Interviewer: The target is a bHLH domain-containing protein from Sordariomycetes, possibly just one domain of it, with this sequence: MAAPSQQAPPPGPGLEEGDRPRPLTEAEKKANHIASAEQKRRQAIREGFDRLSEIVPGLKGQARSEALVLKKTLDFARQLMQERKALIEELDALGEHVDSEIRL

The starting design is a 66-residue minibinder: RSSKRVIEKLRKLTQAIREALDPIKEAAADWVDARKDKKDDDDDRVREIIEAIEELMRRMGRRKDD

In silico complex, binder last:
């Protein structure tokens, strides 16, 4: 079904017998399901940390430690919060009203 | 005019912070779940990080109603 051969000429060994995976027992099929679910979970974690490495400057190539990535990302967010506070102070100096929830 | 420019920068910065915090929270939650057998000080550190993230999100506008 998913054999995207360009011309799909039927070679003598039948079209798909060489393409399909090895014959699997029922136990192997079940184990593959469990392994696949665990692999997807680990991949999701890896992709999440890859996104963090793209957001925070200085994490590229060094962000193998998950605890380090989280800490560096949090530090980056705190730095942005300081910049935010500075902008709020600038608005106060201009006499502008800033939502009280934004101030905090 | 300067006020409007500062307000616009504030809005953009607030959004950028939220965009950073969301993936941090997702990654931390997945990481904590993967470490269910916590017997390290790292678990306390991660929990502290998650709490800090949630506090920052609360201060950024509270209930963004995702």

What is the site like?

Designer: It is mostly helical. Hydrophobic target residues such as I45, F49, L52, L70, L74, L80 and L87 are interspersed with charged ones such as R41, K71, E83 and R84. Every structure and binding effect here is a computational prediction, with no experiment behind it. Each variant is compared with the incumbent, the best design so far.

Interviewer: Do the binder mutations V6A and I49M weaken the interaction?

Designer: No, the predicted interaction is essentially unaffected. They shrink a side chain in the binder's first helix and make one in the second more flexible. Neither the start nor this variant docks convincingly, so there are no contacts to compare.

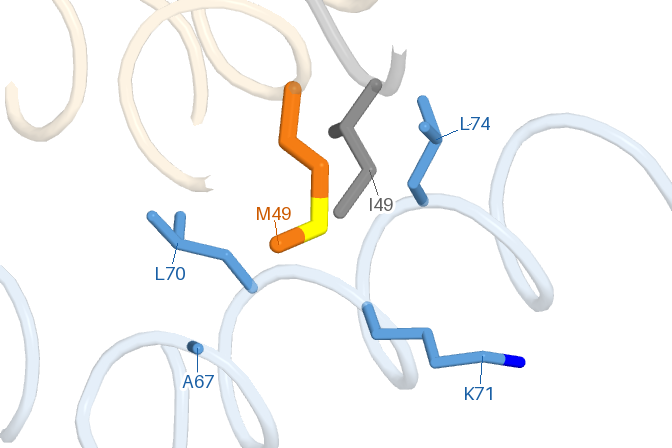
Binder mutation I49M near target A67, L70, K71 and L74, with the old side chain gray, the new one orange and target residues blue. Throughout, dashed lines are the polar contacts of just the one model drawn; the description keeps to bonds found in a majority of the models.

Interviewer: Is the variant with K9Y and I17M a better binder?

Designer: No, they are predicted to be on par. An aromatic ring replaces a charge and methionine replaces a branched side chain, both in the first helix, but the placement remains uncertain.

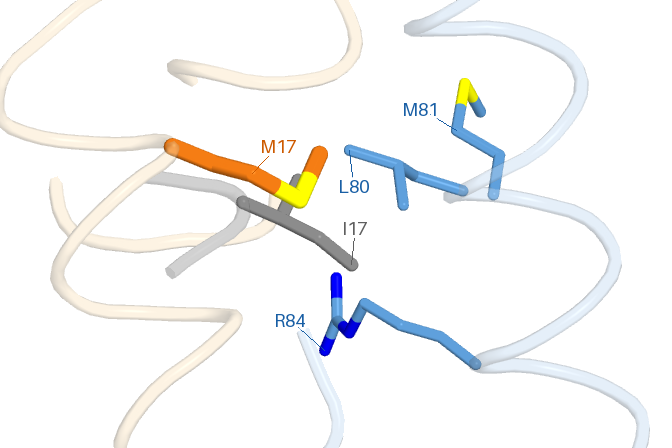
I17M near target L80, M81 and R84.

Interviewer: State whether S3T with D30F is favourable or unfavourable.

Designer: Neither; it looks neutral in the prediction. A pose does emerge, with T3 touching target L94 and hydrogen bonding to target E96, and F30 resting on target I45. Those contacts bring no clear gain, so the start remains the incumbent.

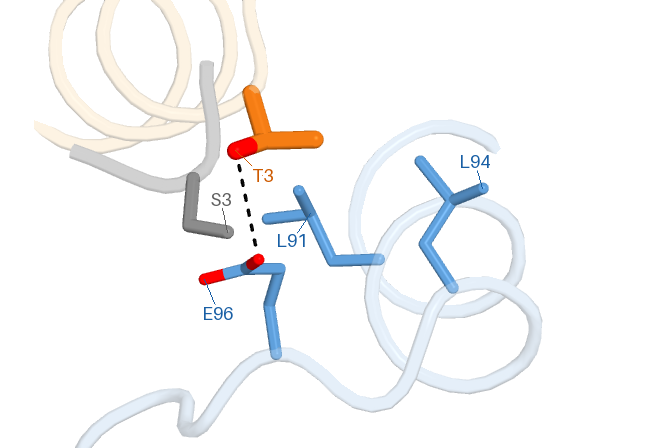
S3T near target L91, L94 and E96.

Interviewer: True or false: with L13R, the binder no longer binds as well.

Designer: False; it is expected to bind about as well. The first helix gains a positive charge, with no reliable pose to show where it goes.

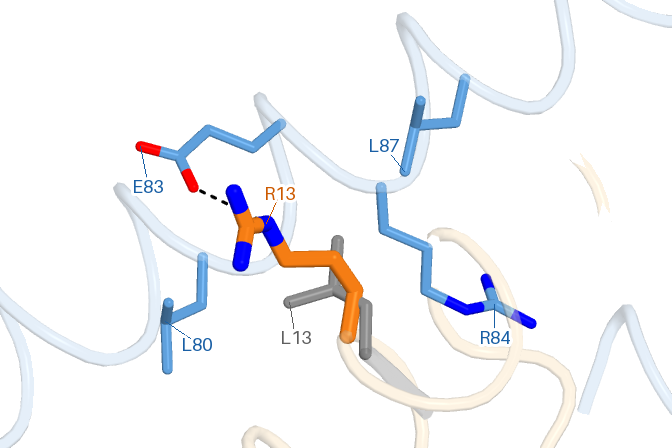
L13R near target L80, E83, R84 and L87.

Interviewer: Is A34L harmful or helpful to the complex?

Designer: Neither; it is computed to be roughly neutral. Extra hydrophobic bulk late in the first helix leaves the docking unresolved.

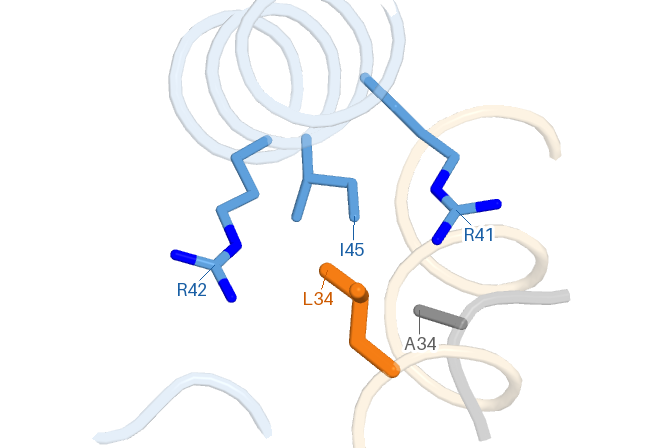
A34L near target R41, R42 and I45.

Interviewer: Does D33S weaken the interaction?

Designer: No, the modelled interaction is much the same. Removing this negative charge from the first helix doesn't settle the binder into place.

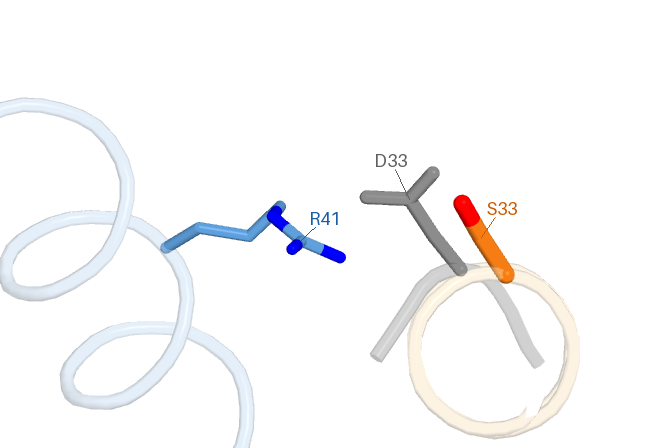
D33S near target R41.

Interviewer: Is the I17P variant a better binder?

Designer: No, it is predicted to be poorer. There are no trustworthy contacts to explain that, but proline lacks the backbone NH that a helix uses for hydrogen bonding. It probably distorts the first helix, whereas methionine was tolerated here.

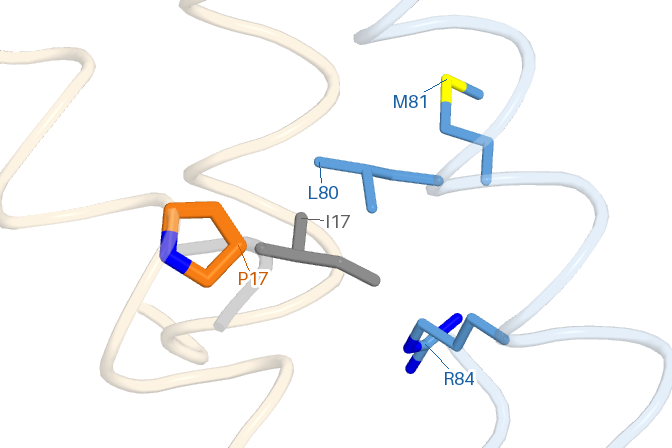
I17P near target L80, M81 and R84.

Interviewer: Is K9W with L10W favourable or unfavourable?

Designer: Neither, by prediction. This variant does dock: W10 lies against target L80 and R84 and hydrogen bonds to the backbone of that L80, while W9 finds no lasting partner. These large rings earn no advantage, and the start stays.

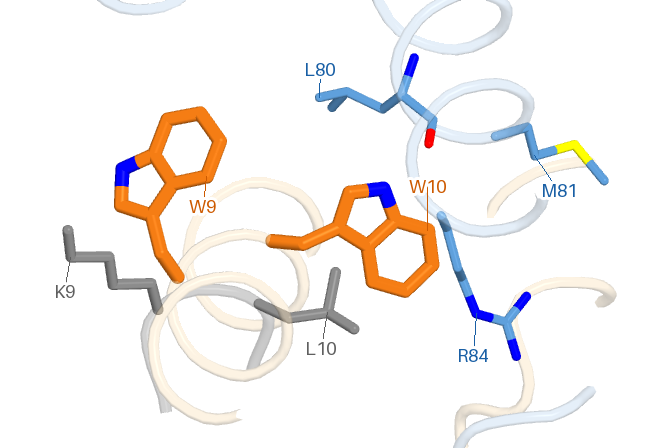
L10W and K9W near target L80, M81 and R84, with the old binder superposed on the new pose.

Interviewer: True or false: with S2N and L13I, the binder binds less well.

Designer: False; predicted binding is about equal. Both are conservative swaps, one in the opening loop and one in the first helix, and the pose remains undetermined.

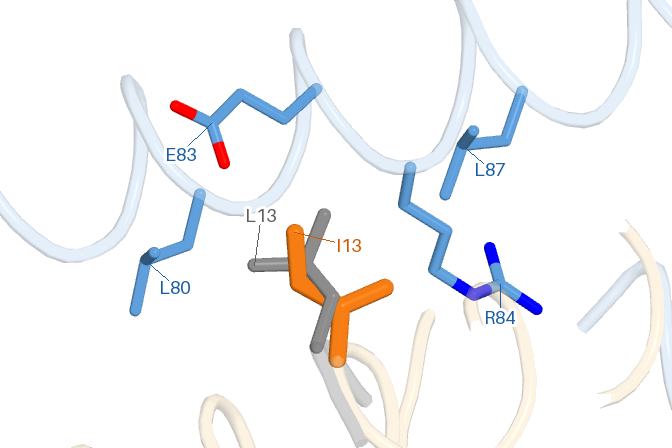
L13I near target L80, E83, R84 and L87.

Interviewer: Are I24M and D30T harmful or helpful?

Designer: Helpful, the prediction says, and this variant becomes the incumbent. Where the start had no settled pose, M24 now nestles against target L52, T73 and L74, and T30 meets target A44 and I45. Flexible methionine may fit that patch better than isoleucine, and losing aspartate may suit a nonpolar surface. They arrive together, so neither can take the credit alone.

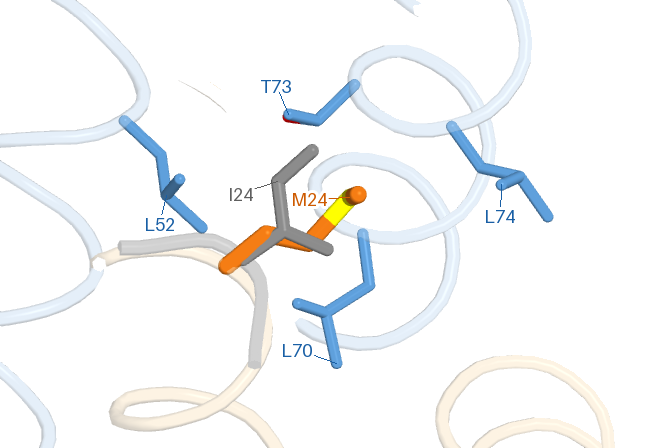
I24M near target L52, L70, T73 and L74.

Interviewer: Do A34P and I49M weaken the interaction?

Designer: Yes, they are predicted to weaken it. In the incumbent, A34 touches target R41 and I45, and I49 sits against target L70, K71 and L74. The variant loses its defined pose. I suspect the helical proline, although I49M is not cleared, since its earlier neutral showing came in a design with no clear pose to lose.

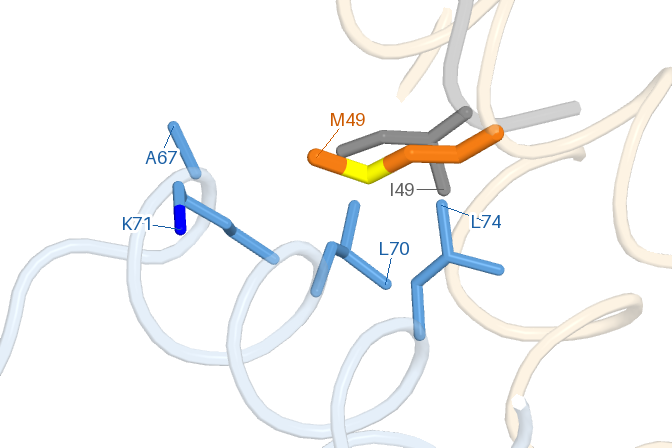
I49M near target A67, L70, K71 and L74.

Interviewer: Is the variant with L13K and M60L a better binder?

Designer: No, they are modelled as on par. K13 keeps leucine's contacts with target L80, E83 and R84 and adds a salt bridge to that glutamate, while binder K9 reaches target L87. In the second helix, L60 keeps target R84 but loses the contact methionine had with target M81. The gains and the loss may cancel, and the incumbent stands.

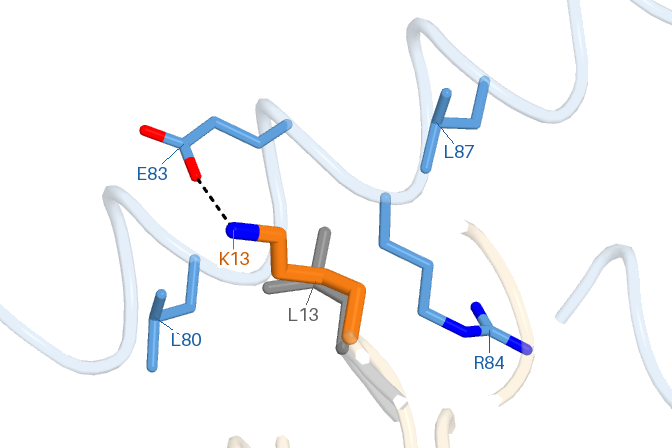
L13K near target L80, E83, R84 and L87.

Interviewer: State whether A20L with R45E is favourable or unfavourable.

Designer: Favourable, as predicted, so both are carried forward. A20 only grazed target L52 and I55, whereas L20 settles against target I55, T73, F76 and A77, plausibly filling hydrophobic space that alanine left empty. In the second helix, R45 had no stable partner, and E45 just brushes target K71, whose charge it complements. Binder V46 loses target L70. The leucine is the more obvious explanation, but it isn't tested alone.

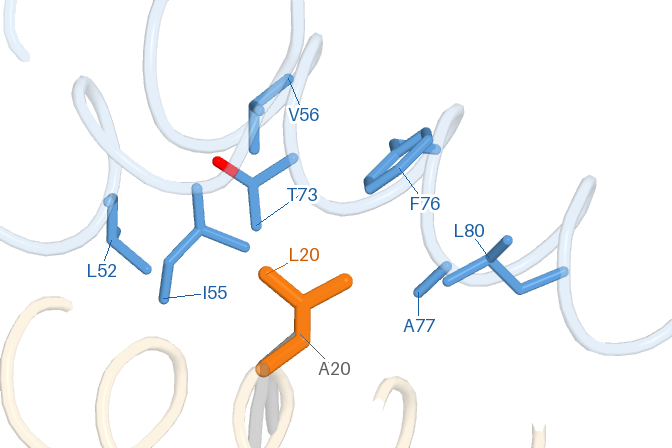
A20L near target L52, I55, T73, F76 and A77.

Interviewer: True or false: with P23L and D37R, the binder no longer binds as well.

Designer: False; it is predicted to bind better, and this is the new incumbent. P23 touched target L52, while L23 lies along target R51. Binder M24 picks up contact with target L52 and L74, and E45 with target K71, though binder A28 loses target L70 and I49 loses target L74. Removing a proline may let the first helix seat more regularly. D37 had no consistent contact, and R37 sits near the like-charged target R41, which offers no obvious explanation for the gain.

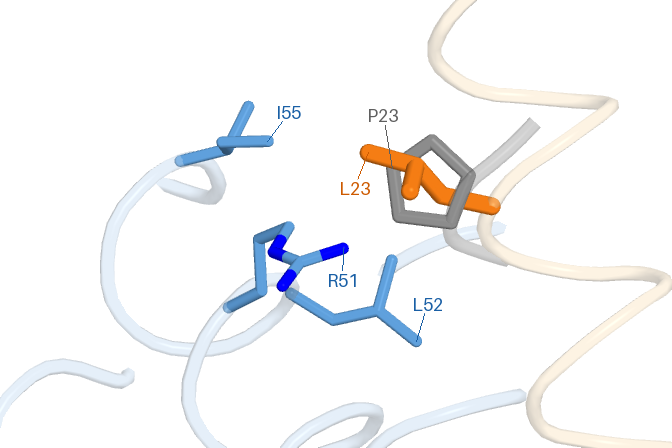
P23L near target R51, L52 and I55.

Interviewer: Is T30K harmful or helpful?

Designer: Helpful in the model, and it is kept. In the incumbent, T30 touches only target I45, while K30 covers target A44 as well. Lysine's long hydrocarbon stem can probably lie across both with its charge in solvent, and it also favours a helix more than threonine does. As a lone mutation, it does get the credit.

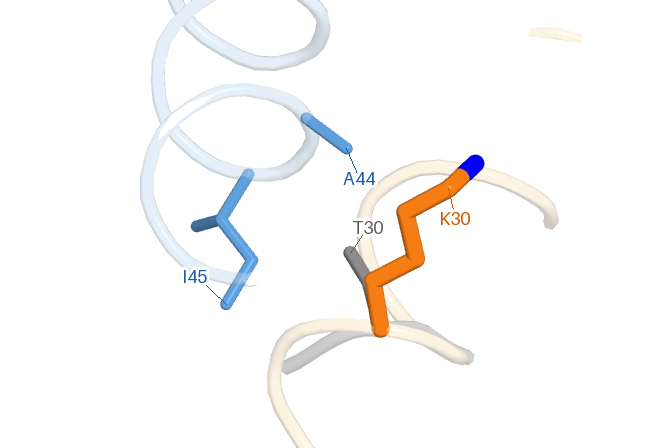
T30K near target A44 and I45.

Interviewer: Do A52L and R59L weaken the interaction?

Designer: Yes, predicted binding weakens. Both are in the second helix. A52 touched target L74, and L52 in the binder extends to target L70 and K71 too, while position 59 stays on target M81. Binder E45 gains target A67, and E55 gains target L74 and a salt bridge to R78. But in the first helix, L20 loses target I55, and W31 loses target A67 and L70. The added bulk may tilt the binder, trading valuable contacts for lesser ones. The incumbent stays.

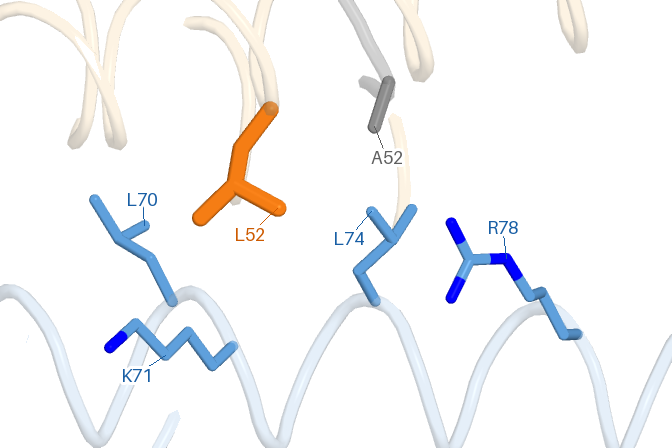
A52L near target L70, K71, L74 and R78.

Interviewer: Is the L10I variant a better binder?

Designer: No, they are expected to be on par. Both side chains in this first-helix position touch target L87, I88 and I102. Isoleucine exchanges target R84 for L91, and binder V6 loses target E90. The patch seems to accept either shape, so leucine remains.

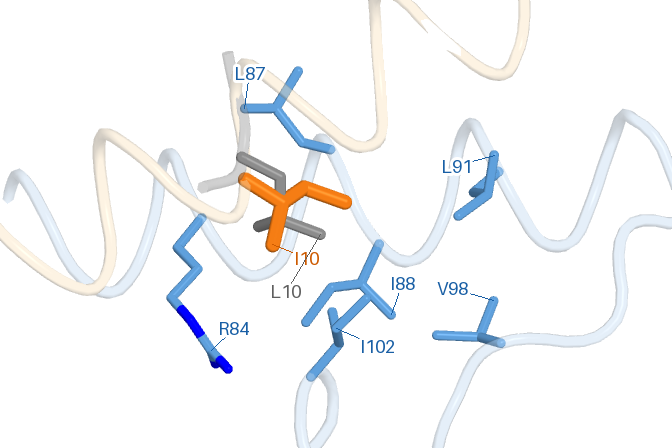
L10I near target R84, L87, I88, L91 and I102.

Interviewer: Is E55Q with D66S favourable or unfavourable?

Designer: Neither; the computed effect looks neutral. Position 55 in the second helix and position 66 in the tail have no persistent target contact before or after, which probably explains why their charges matter little. Binder K9 gains target L87 without clear benefit.

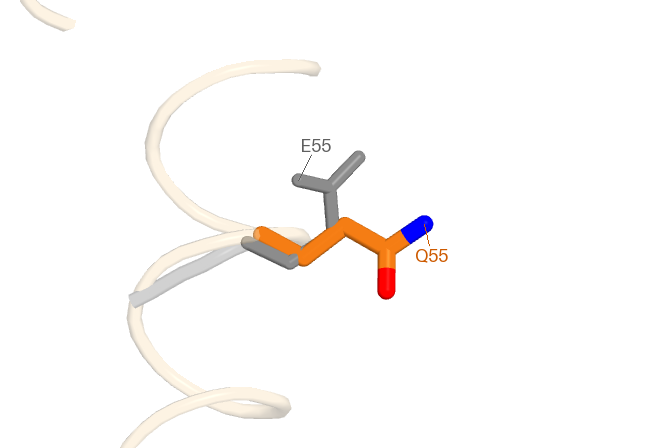
E55Q, with no target residue near enough to draw.

Interviewer: True or false: with R59L and D66S, the binder binds less well.

Designer: False; it is predicted to bind just as well, and the incumbent holds. Leucine touches target M81 as arginine did, and the tail stays free. Since R59L is tolerated here, A52L becomes the likelier cause of the earlier loss.

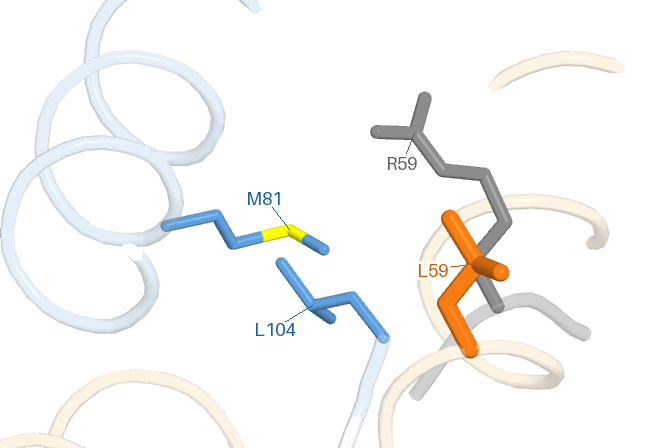
R59L near target M81 and L104.

Interviewer: Which design is best overall?

Designer: The one carrying A20L, P23L, I24M, D30K (by way of threonine), D37R and R45E. It is predicted to bind far better than the start, with a confidently modelled interface: RSSKRVIEKLRKLTQAIRELLDLMKEAAAKWVDARKRKKDDDDDEVREIIEAIEELMRRMGRRKDD

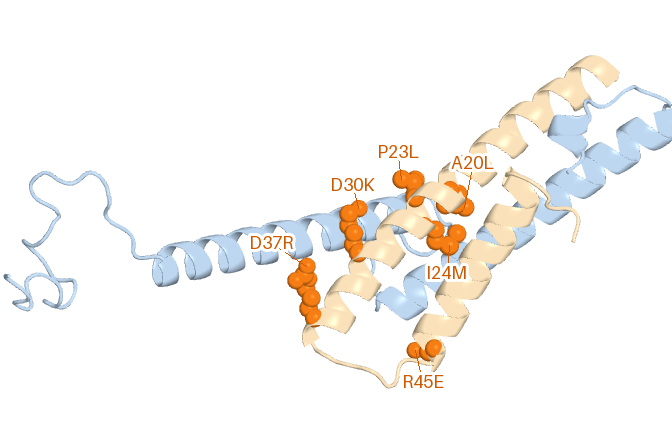
The whole final complex, with the target pale blue, the binder pale orange and side chains that differ from the start as orange spheres.

Interviewer: What does this target want from a binder?

Designer: The predictions favour a long, unbroken helix with a hydrophobic face. At its centre, binder L20 meets target I55, T73, F76 and A77, and M24 meets target L52, T73 and L74. Towards one end, binder V6, I7 and L10 cover the patch around target L87 and L91, with leucine or isoleucine serving at 10. Binder L13 and I17 rest on target L80 and R84, and S3 and T14 hydrogen bond to target E96 and R84, respectively. Towards the other end, binder W31 lies on target F49, E66, A67 and L70, and position 30 does better with lysine than threonine against target A44 and I45.

The second helix adds hydrophobic I49, I53, L56 and M60 along the target stretch from A67 to R84, plus a salt bridge from binder E45 to target K71. Binder position 52 is probably best kept small.

The predictions argue against proline in the first helix, and against bulk that adds local contacts while displacing binder L20 and W31. They show little return from changing charges at positions that don't touch the target.